The target is a bacterial DUF3795 domain-containing protein.

Target sequence: MRKKLNCWEFNNCGREKGGLLVKELGECPVPTEMKYDGQNDGKGAGRACWQLPDSNCLLKKSNTVKSCLDCQFYKRVQFEEKMNKSRIRKLIIKSDLVEA

Starting antibody Fv, with its heavy (H:) and light (L:) chains each numbered sequentially and target residues left unprefixed: VH: QVQLQQSDAELVKPGASVKISCKASGYNSNDFPMHWAKQKPEQGLEWIGYILPDSGSTKYNEKFKGKATLTADKSSSTAYMQLNSLTSEDSAVYFCKRNPFNHWGQGTTLTVSS VL: DIQMTQSPASLSVSVGETVTITCRASENIKDKLAWYQQKQGKSPQLLVYAADHLQDGVPSRFSGSGSGTQYSLKINSLQSEDFGSYYCQHNKAHPLTFGGGTRLEIK

This is the structural model for those sequences.
Amino acid sequence: MRKKLNCWEFNNCGREKGGLLVKELGECPVPTEMKYDGQNDGKGAGRACWQLPDSNCLLKKSNTVKSCLDCQFYKRVQFEEKMNKSRIRKLIIKSDLVEA
Amino acid sequence: QVQLQQSDAELVKPGASVKISCKASGYNSNDFPMHWAKQKPEQGLEWIGYILPDSGSTKYNEKFKGKATLTADKSSSTAYMQLNSLTSEDSAVYFCKRNPFNHWGQGTTLTVSS
Amino acid sequence: DIQMTQSPASLSVSVGETVTITCRASENIKDKLAWYQQKQGKSPQLLVYAADHLQDGVPSRFSGSGSGTQYSLKINSLQSEDFGSYYCQHNKAHPLTFGGGTRLEIK
């Protein structure tokens, strides 16, 4: 399974701390938002960015997407987390059969 | 569908200037950097710089400062690269490009011939 | 400037073989590396981003790997349509330098 990406790694927006476009576009609050740190195995809100409307995400600001629910990154995270839950469920079922 | 359409090939004399265009469609280009690259035959790719069309902000590879000037027209979604004081070393294919999406212009061949 | 040293410069291989192309960065680029394929007469096309993530639509026979200063592109079971040139590029710092390229020729 490929390494899970944070939103700035998927979109290459350059607005993460130390990013190449911070001077021009401002620093994004997503990587340092600790309220959601670790959600979906992300750094800060990096895999929960749709929960931060004040992030000024370039995709939404530019009208590339009308809603974060239409964002390809959002969809990818939802798919990856669904597969992870299914894998965990299969492991629990297999463990129960062995013990019984 | 995102497309980057570049202007036609140019044949020019040494010392002239040329302006290559890159028209973006299928997305709002004003909030994304437009990058430019040079490719000479048998030599690899060189990054020239980018422009942010919304602000007009630019960044150049030092090698191309004074040679290349990047501009954009927000209303027509078109980025431009002007190359000045042309020499045979400027003969190359020039590409515009948007990251992180897989979108390159088709390339514009520049031939500088005496 | 971060230098990207790409090897080999050219390679002649048969369909069905496995190919590995490498890029070494002069400093840690923290997985900020892309791989491009350029078929003759065409624009480069993105294959891999973030060192090891395949662009949508790229066949699974392609894979990227590496970290720090050392990165690789691997092509398993080479196909005739894989003929062309390959380039790495970092996006760690300006300027965004490319590797010197690898020309892949099919025997």

All structures and binding outcomes here are computer predictions, not measurements.

The first variant is H:P33->F + H:S57->G + L:D31->T + L:D56->Y. In the starting design, which serves as the reference, H:P33 in CDR-H1 rests on L21, H:S57 grazes E24, L:D31 has no lasting contact and L:D56 forms a salt bridge with R76. Computed binding drops sharply, and no reliable pose emerges. Crowding at L21 or loss of the salt bridge could be responsible.

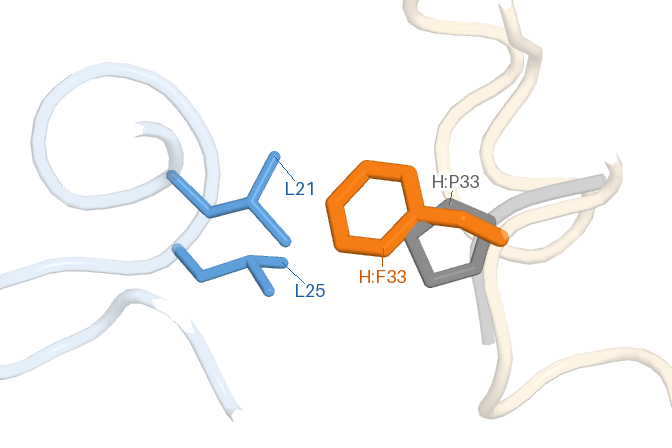
H:P33->F overlaid on the reference pose near L21 and L25, with the old side chain gray, the new one orange and target residues blue. Here and below, any dashes link polar atoms that lie close in one sampled model; the text goes by what most predictions agree on, which may be fewer bonds.

H:P33->R + H:P100->V replaces the proline on L21 and a CDR-H3 proline lying against N11 and N12. The variant ranks far worse and cannot be placed with confidence. Proline is compact and restricts the backbone, so these substitutions may disturb both fit and loop shape.

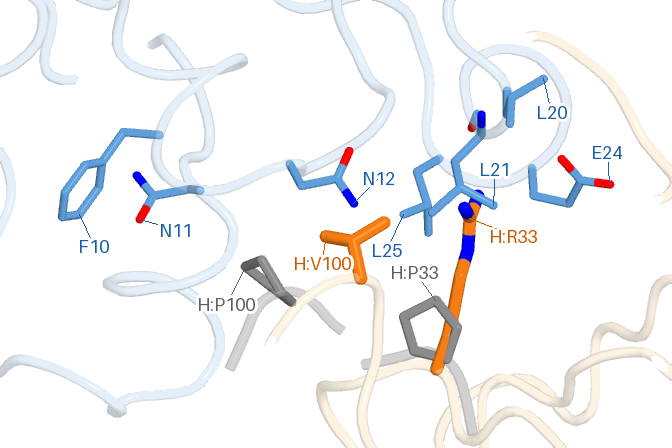
H:P33->R + H:P100->V overlaid on the reference pose, with F10, N11, N12, L20, L21, E24 and L25.

In H:N28->L + L:H94->Y, the original asparagine hydrogen-bonds to the S62 backbone and the histidine, in CDR-L3, leans on L20. Computed binding is essentially unchanged, so the reference stays. H:L28 disengages and H:D31 leaves S62, while L:Y94 keeps the L20 contact. Elsewhere L:D31 pairs with K3 and L:Y49 reaches F10, perhaps offsetting the losses.

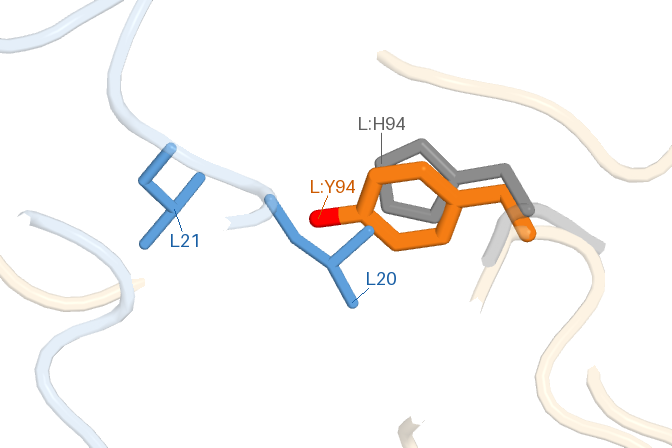
L:H94->Y beside L20 and L21.

Next comes L:H53->N + L:K92->Y + L:A93->Y + L:H94->L. L:H53 in CDR-L2 lies against K3 and L5 and hydrogen-bonds to the K3 backbone. L:H94 contacts L20, which L:K92 and L:A93 only brush. The calculation strongly disfavors this set and yields no dependable pose. Adjacent tyrosines may be too bulky for CDR-L3, though their effect is not isolated.

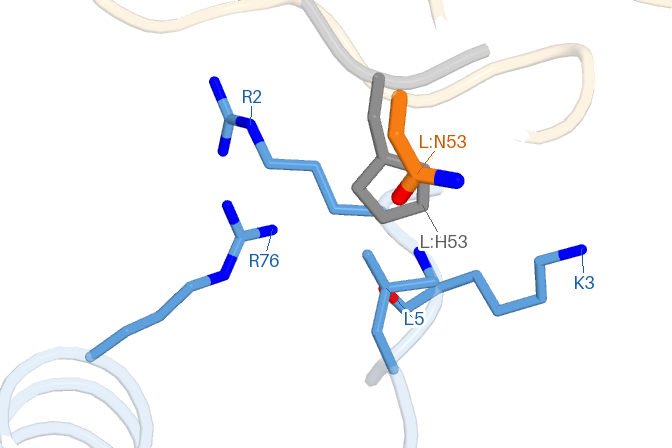
L:H53->N with R2, K3, L5 and R76.

L:D52->W + L:H53->W + L:A93->F + L:H94->W puts aromatics in both loops. L:D52 makes a backbone hydrogen bond to R2, L:H53 meets K3 and L5, and the CDR-L3 pair sits by L20. The modelled interaction gets much weaker, leaving the pose uncertain. Large rings plausibly suit the basic R2 and K3 poorly, and may also crowd L20.

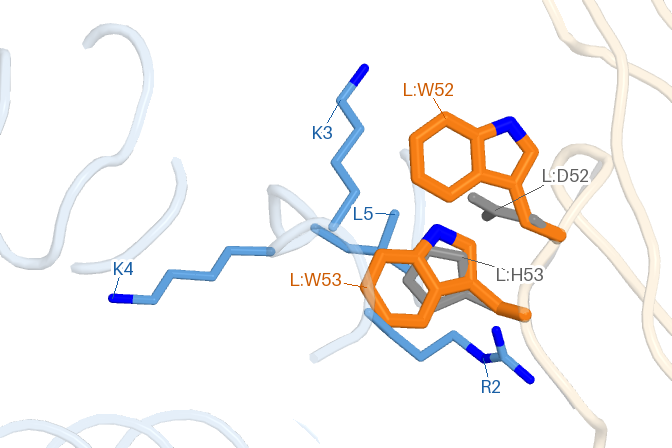
L:H53->W + L:D52->W overlaid on the reference pose beside R2, K3, K4 and L5.

H:D31->M + H:F101->K changes a CDR-H1 aspartate that touches S62 and a CDR-H3 phenylalanine that rests on L59. This pair is expected to enhance affinity and becomes the reference. H:M31 spans K61 and S62, and H:K101 lies against F10. H:F32 gains S62 and L:Y49 gains F10, although H:N28 loses its hydrogen bond. Both new side chains are long and flexible, which may help them follow the helical surface.

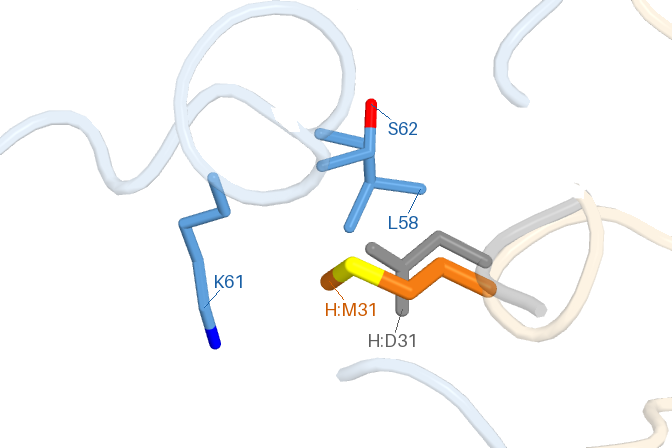
H:D31->M next to L58, K61 and S62.

In H:P33->L + H:P100->L + L:L54->D + L:D56->E, the prolines being replaced contact L21 and N11 respectively, L:L54 skims R2 and R76, and L:D56 pairs with R76. Computed binding falls steeply. Yet H:L33 still meets L21, H:L100 adds C13 and L59, and L:D54 forms a salt bridge with R2. L:E56 loses R76, H:Y27 leaves T64, and H:Y50 loses a hydrogen bond to E24, which H:S57 now binds. Extra contacts may not repay these losses or the loss of proline rigidity.

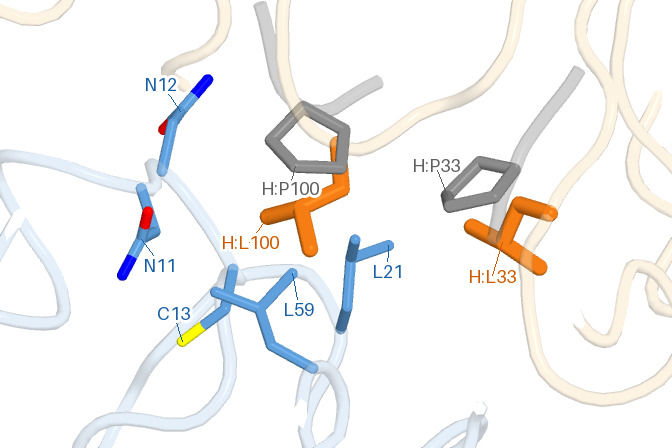
H:P100->L + H:P33->L among N11, N12, C13, L21 and L59.

Another variant combines H:N28->D + L:H53->T + L:A93->G + L:H94->M. H:N28 sits against S62, and L:H53 covers R2, K3 and L5 while bonding to the K3 backbone. L:A93 grazes L20 and L:H94 rests on it. The combination ranks worse. H:D28 scarcely reaches S62, L:T53 retains only L5, and the L20 contacts persist. Shedding contacts with nothing gained in return is a possible cause.

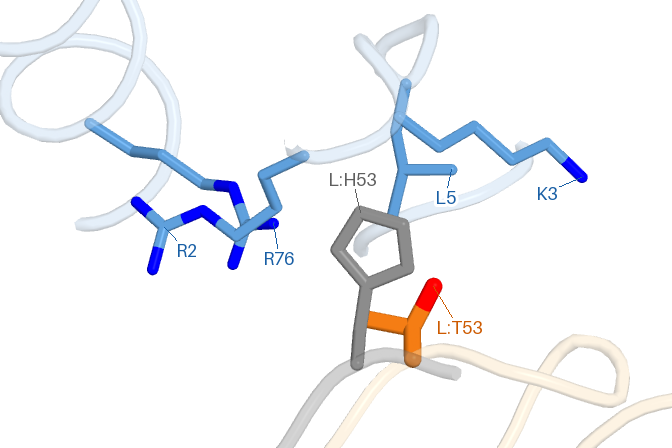
L:H53->T near R2, K3, L5 and R76.

H:F32->Y + H:P33->R + H:K101->R + L:N91->D alters the center of the interface. H:F32 covers L58, L59 and S62, H:P33 meets L21, H:K101 meets F10, and L:N91 hydrogen-bonds to N12. The modelled interaction weakens greatly. H:Y32 keeps the leucines but not S62, H:R33 and H:R101 add hydrogen bonds to the backbones of N12 and F10 respectively, and L:D91 still bonds to N12. These contacts do not explain the drop, but replacing H:P33 is again a suspect.

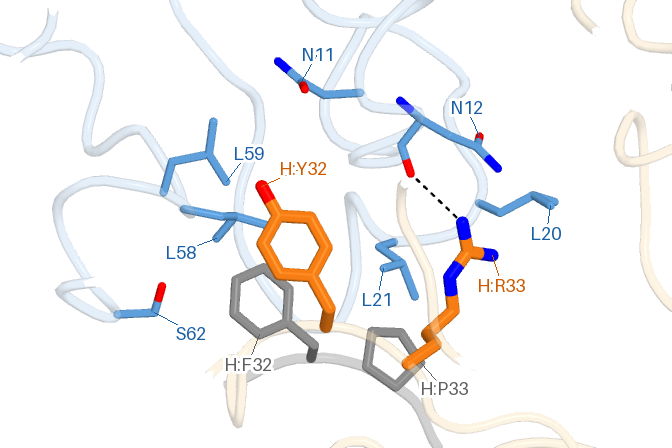
H:F32->Y + H:P33->R with N11, N12, L20, L21, L58, L59 and S62.

For H:L52->F + H:S57->E + H:R98->K + L:L54->Y, the CDR-H2 residues start out on a target helix, H:L52 against E24 and L25 and H:S57 against E24. H:R98 has no stable contact, and L:L54 just reaches R2 and R76. The set is strongly disfavored by the calculation, with no trustworthy pose. Glutamate could repel E24, and phenylalanine may not fit where leucine does.

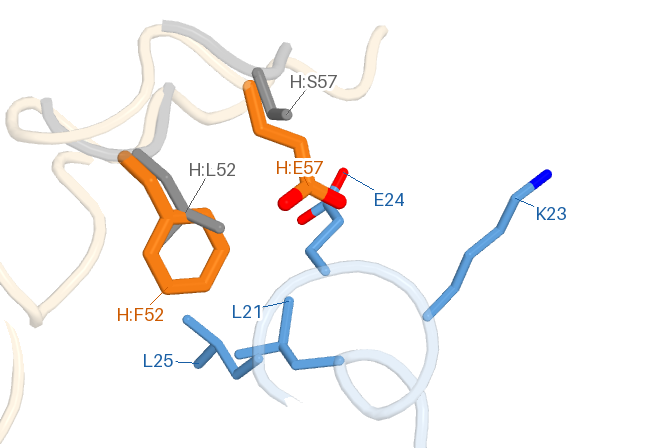
H:L52->F + H:S57->E overlaid on the reference pose by L21, K23, E24 and L25.

L:K30->E + L:A50->G + L:H53->S + L:N91->D involves all three light-chain CDRs. L:K30 makes no lasting contact, L:A50 touches L5, L:H53 engages R2, K3 and L5, and L:N91 bonds to N12. Computed binding goes up, making this the new reference. L:E30 and L:G50 stay clear of the target, L:S53 only grazes L5, and L:D91 keeps the N12 bond. Salt bridges appear from L:D52 to K3 and from L:D56 to R2, and H:S57 hydrogen-bonds to E24. Smaller side chains and a more negative light chain may together let the basic N-terminus reach these aspartates, a compensation not seen with L:H53->T.

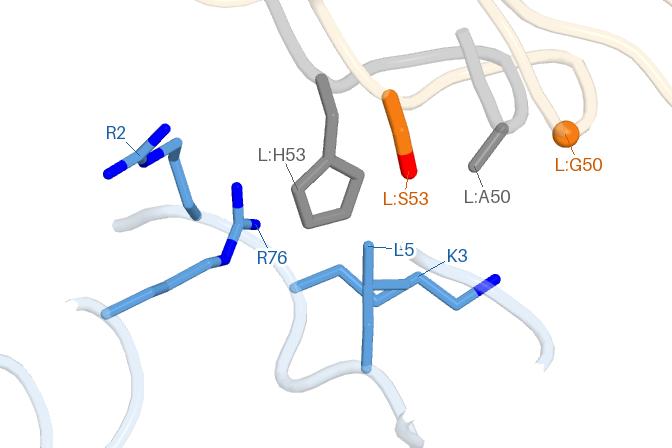
L:H53->S + L:A50->G beside R2, K3, L5 and R76.

H:Y27->A + H:F32->G + H:Y50->Q + H:N99->S removes aromatic rings. H:Y27 lies on T64, H:F32 on L58, L59 and S62, and H:Y50 on L21 and E24, with a hydrogen bond to the latter. H:N99 has no consistent partner. The substitutions are expected to reduce affinity. H:A27, H:G32 and H:S99 hold no contact, and H:Q50 merely brushes L21. H:K59 takes over from H:S57 at E24 and L:L96 reaches L20, but these probably cannot replace the lost aromatic packing.

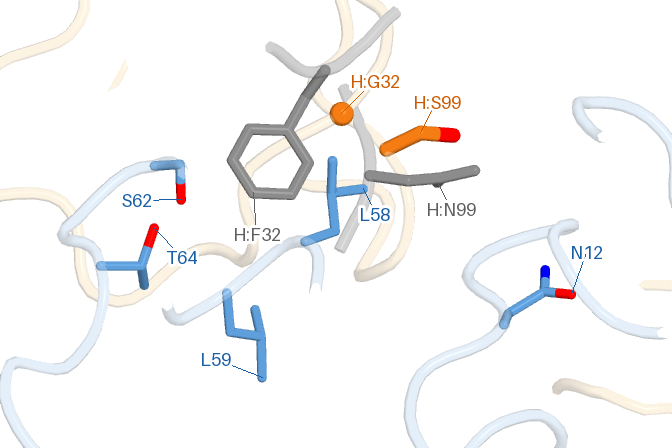
H:F32->G + H:N99->S with N12, L58, L59, S62 and T64.

With H:Y27->R + H:P33->R + H:L52->Y + L:Y49->W, the contacts at stake are H:Y27 on T64, H:P33 on L21, H:L52 on E24 and L25, and the framework residue L:Y49 on L5 and F10. The variant ranks much worse and has no convincing pose. Earlier variants that replace H:P33 or put a ring at H:52 fare similarly, suggesting limited room there.

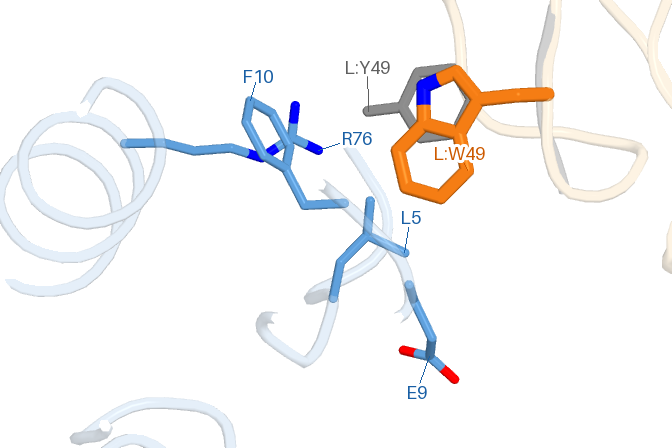
L:Y49->W overlaid on the reference pose near L5, E9, F10 and R76.

H:N99->E + L:Q55->E adds negative charge in CDR-H3 and CDR-L2, at residues that do not regularly touch the target. The modelled interaction holds about level, and the reference is kept. H:E99 grazes N12 and L:E55 finds no partner, so neither charge appears to contribute much.

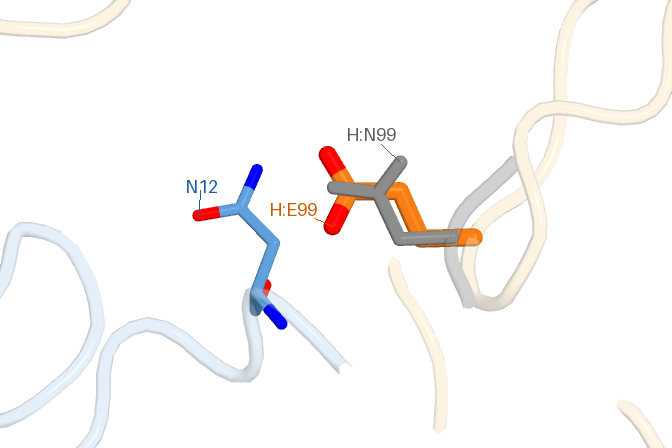
H:N99->E beside N12.

In H:N28->T + H:N102->S + L:D52->E + L:H94->N, the original H:N28 rests on S62 with a backbone-to-backbone hydrogen bond, H:N102 has no stable contact, L:D52 pairs with K3, and L:H94 lies on L20. The calculation favors this variant, and its substitutions are kept. H:T28 makes a backbone hydrogen bond to T64, while neighboring H:Y27 gains L59, V65 and a hydrogen bond to the Q72 backbone. L:E52 keeps the salt bridge and also lies along K3. H:S102 remains unengaged, L:N94 only skims L20, H:F32 loses S62 and L:Y49 loses F10. A better-seated CDR-H1 and the longer reach of glutamate may outweigh those losses.

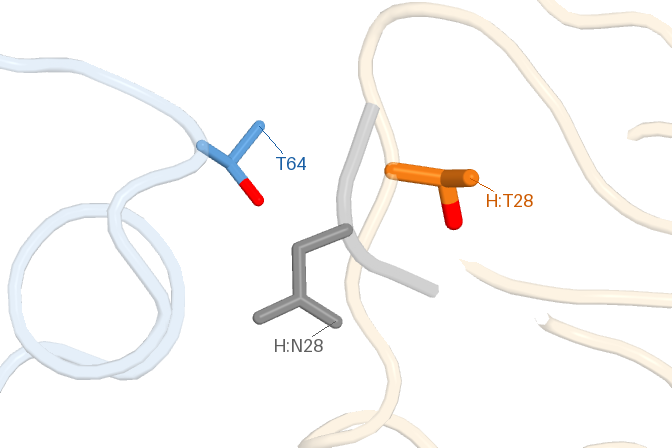
H:N28->T near T64, with the previous binder overlaid on the new pose.

This is the best design overall, ranking far better than the start and with a confidently predicted interface. It carries H:N28->T + H:D31->M + H:F101->K + H:N102->S + L:K30->E + L:A50->G + L:D52->E + L:H53->S + L:N91->D + L:H94->N.

Final sequence: VH: QVQLQQSDAELVKPGASVKISCKASGYTSNMFPMHWAKQKPEQGLEWIGYILPDSGSTKYNEKFKGKATLTADKSSSTAYMQLNSLTSEDSAVYFCKRNPKSHWGQGTTLTVSS VL: DIQMTQSPASLSVSVGETVTITCRASENIEDKLAWYQQKQGKSPQLLVYGAESLQDGVPSRFSGSGSGTQYSLKINSLQSEDFGSYYCQHDKANPLTFGGGTRLEIK

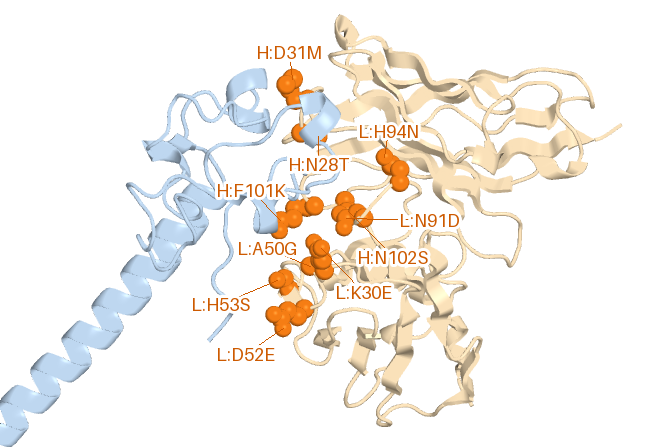
The whole final complex, with the target pale blue, the binder pale orange and side chains that differ from the start as orange spheres.

The predictions favor a CDR-H1 that covers the target's hydrophobic patch around L58, L59 and V65, with aromatics at H:Y27 and H:F32 and a flexible nonpolar chain at H:M31. Small polar H:T28 and H:S29 add hydrogen bonds to T64 and S62. The surface formed by L21, E24 and L25 suits H:P33, H:Y50 and H:L52, the tyrosine offering both a ring for L21 and a hydrogen bond for E24. In CDR-H3, compact H:P100 meets N11, and the long H:K101 lies against F10 and bonds to its backbone.

On the light chain, the calculation favors well-placed polar partners: L:E52 for K3, L:K32 for E16 and L:D91 for N12, with small residues at L:50 and L:53. L:Y49 and L:L96 supply packing against L5 and L20.

The predictions argue against replacing H:P33 or H:P100, stripping the heavy chain's contacting aromatics, putting a ring at H:52, or loading CDR-L2 and CDR-L3 with several bulky residues. Every substitution is tested alongside others, so these preferences are inferred from combinations.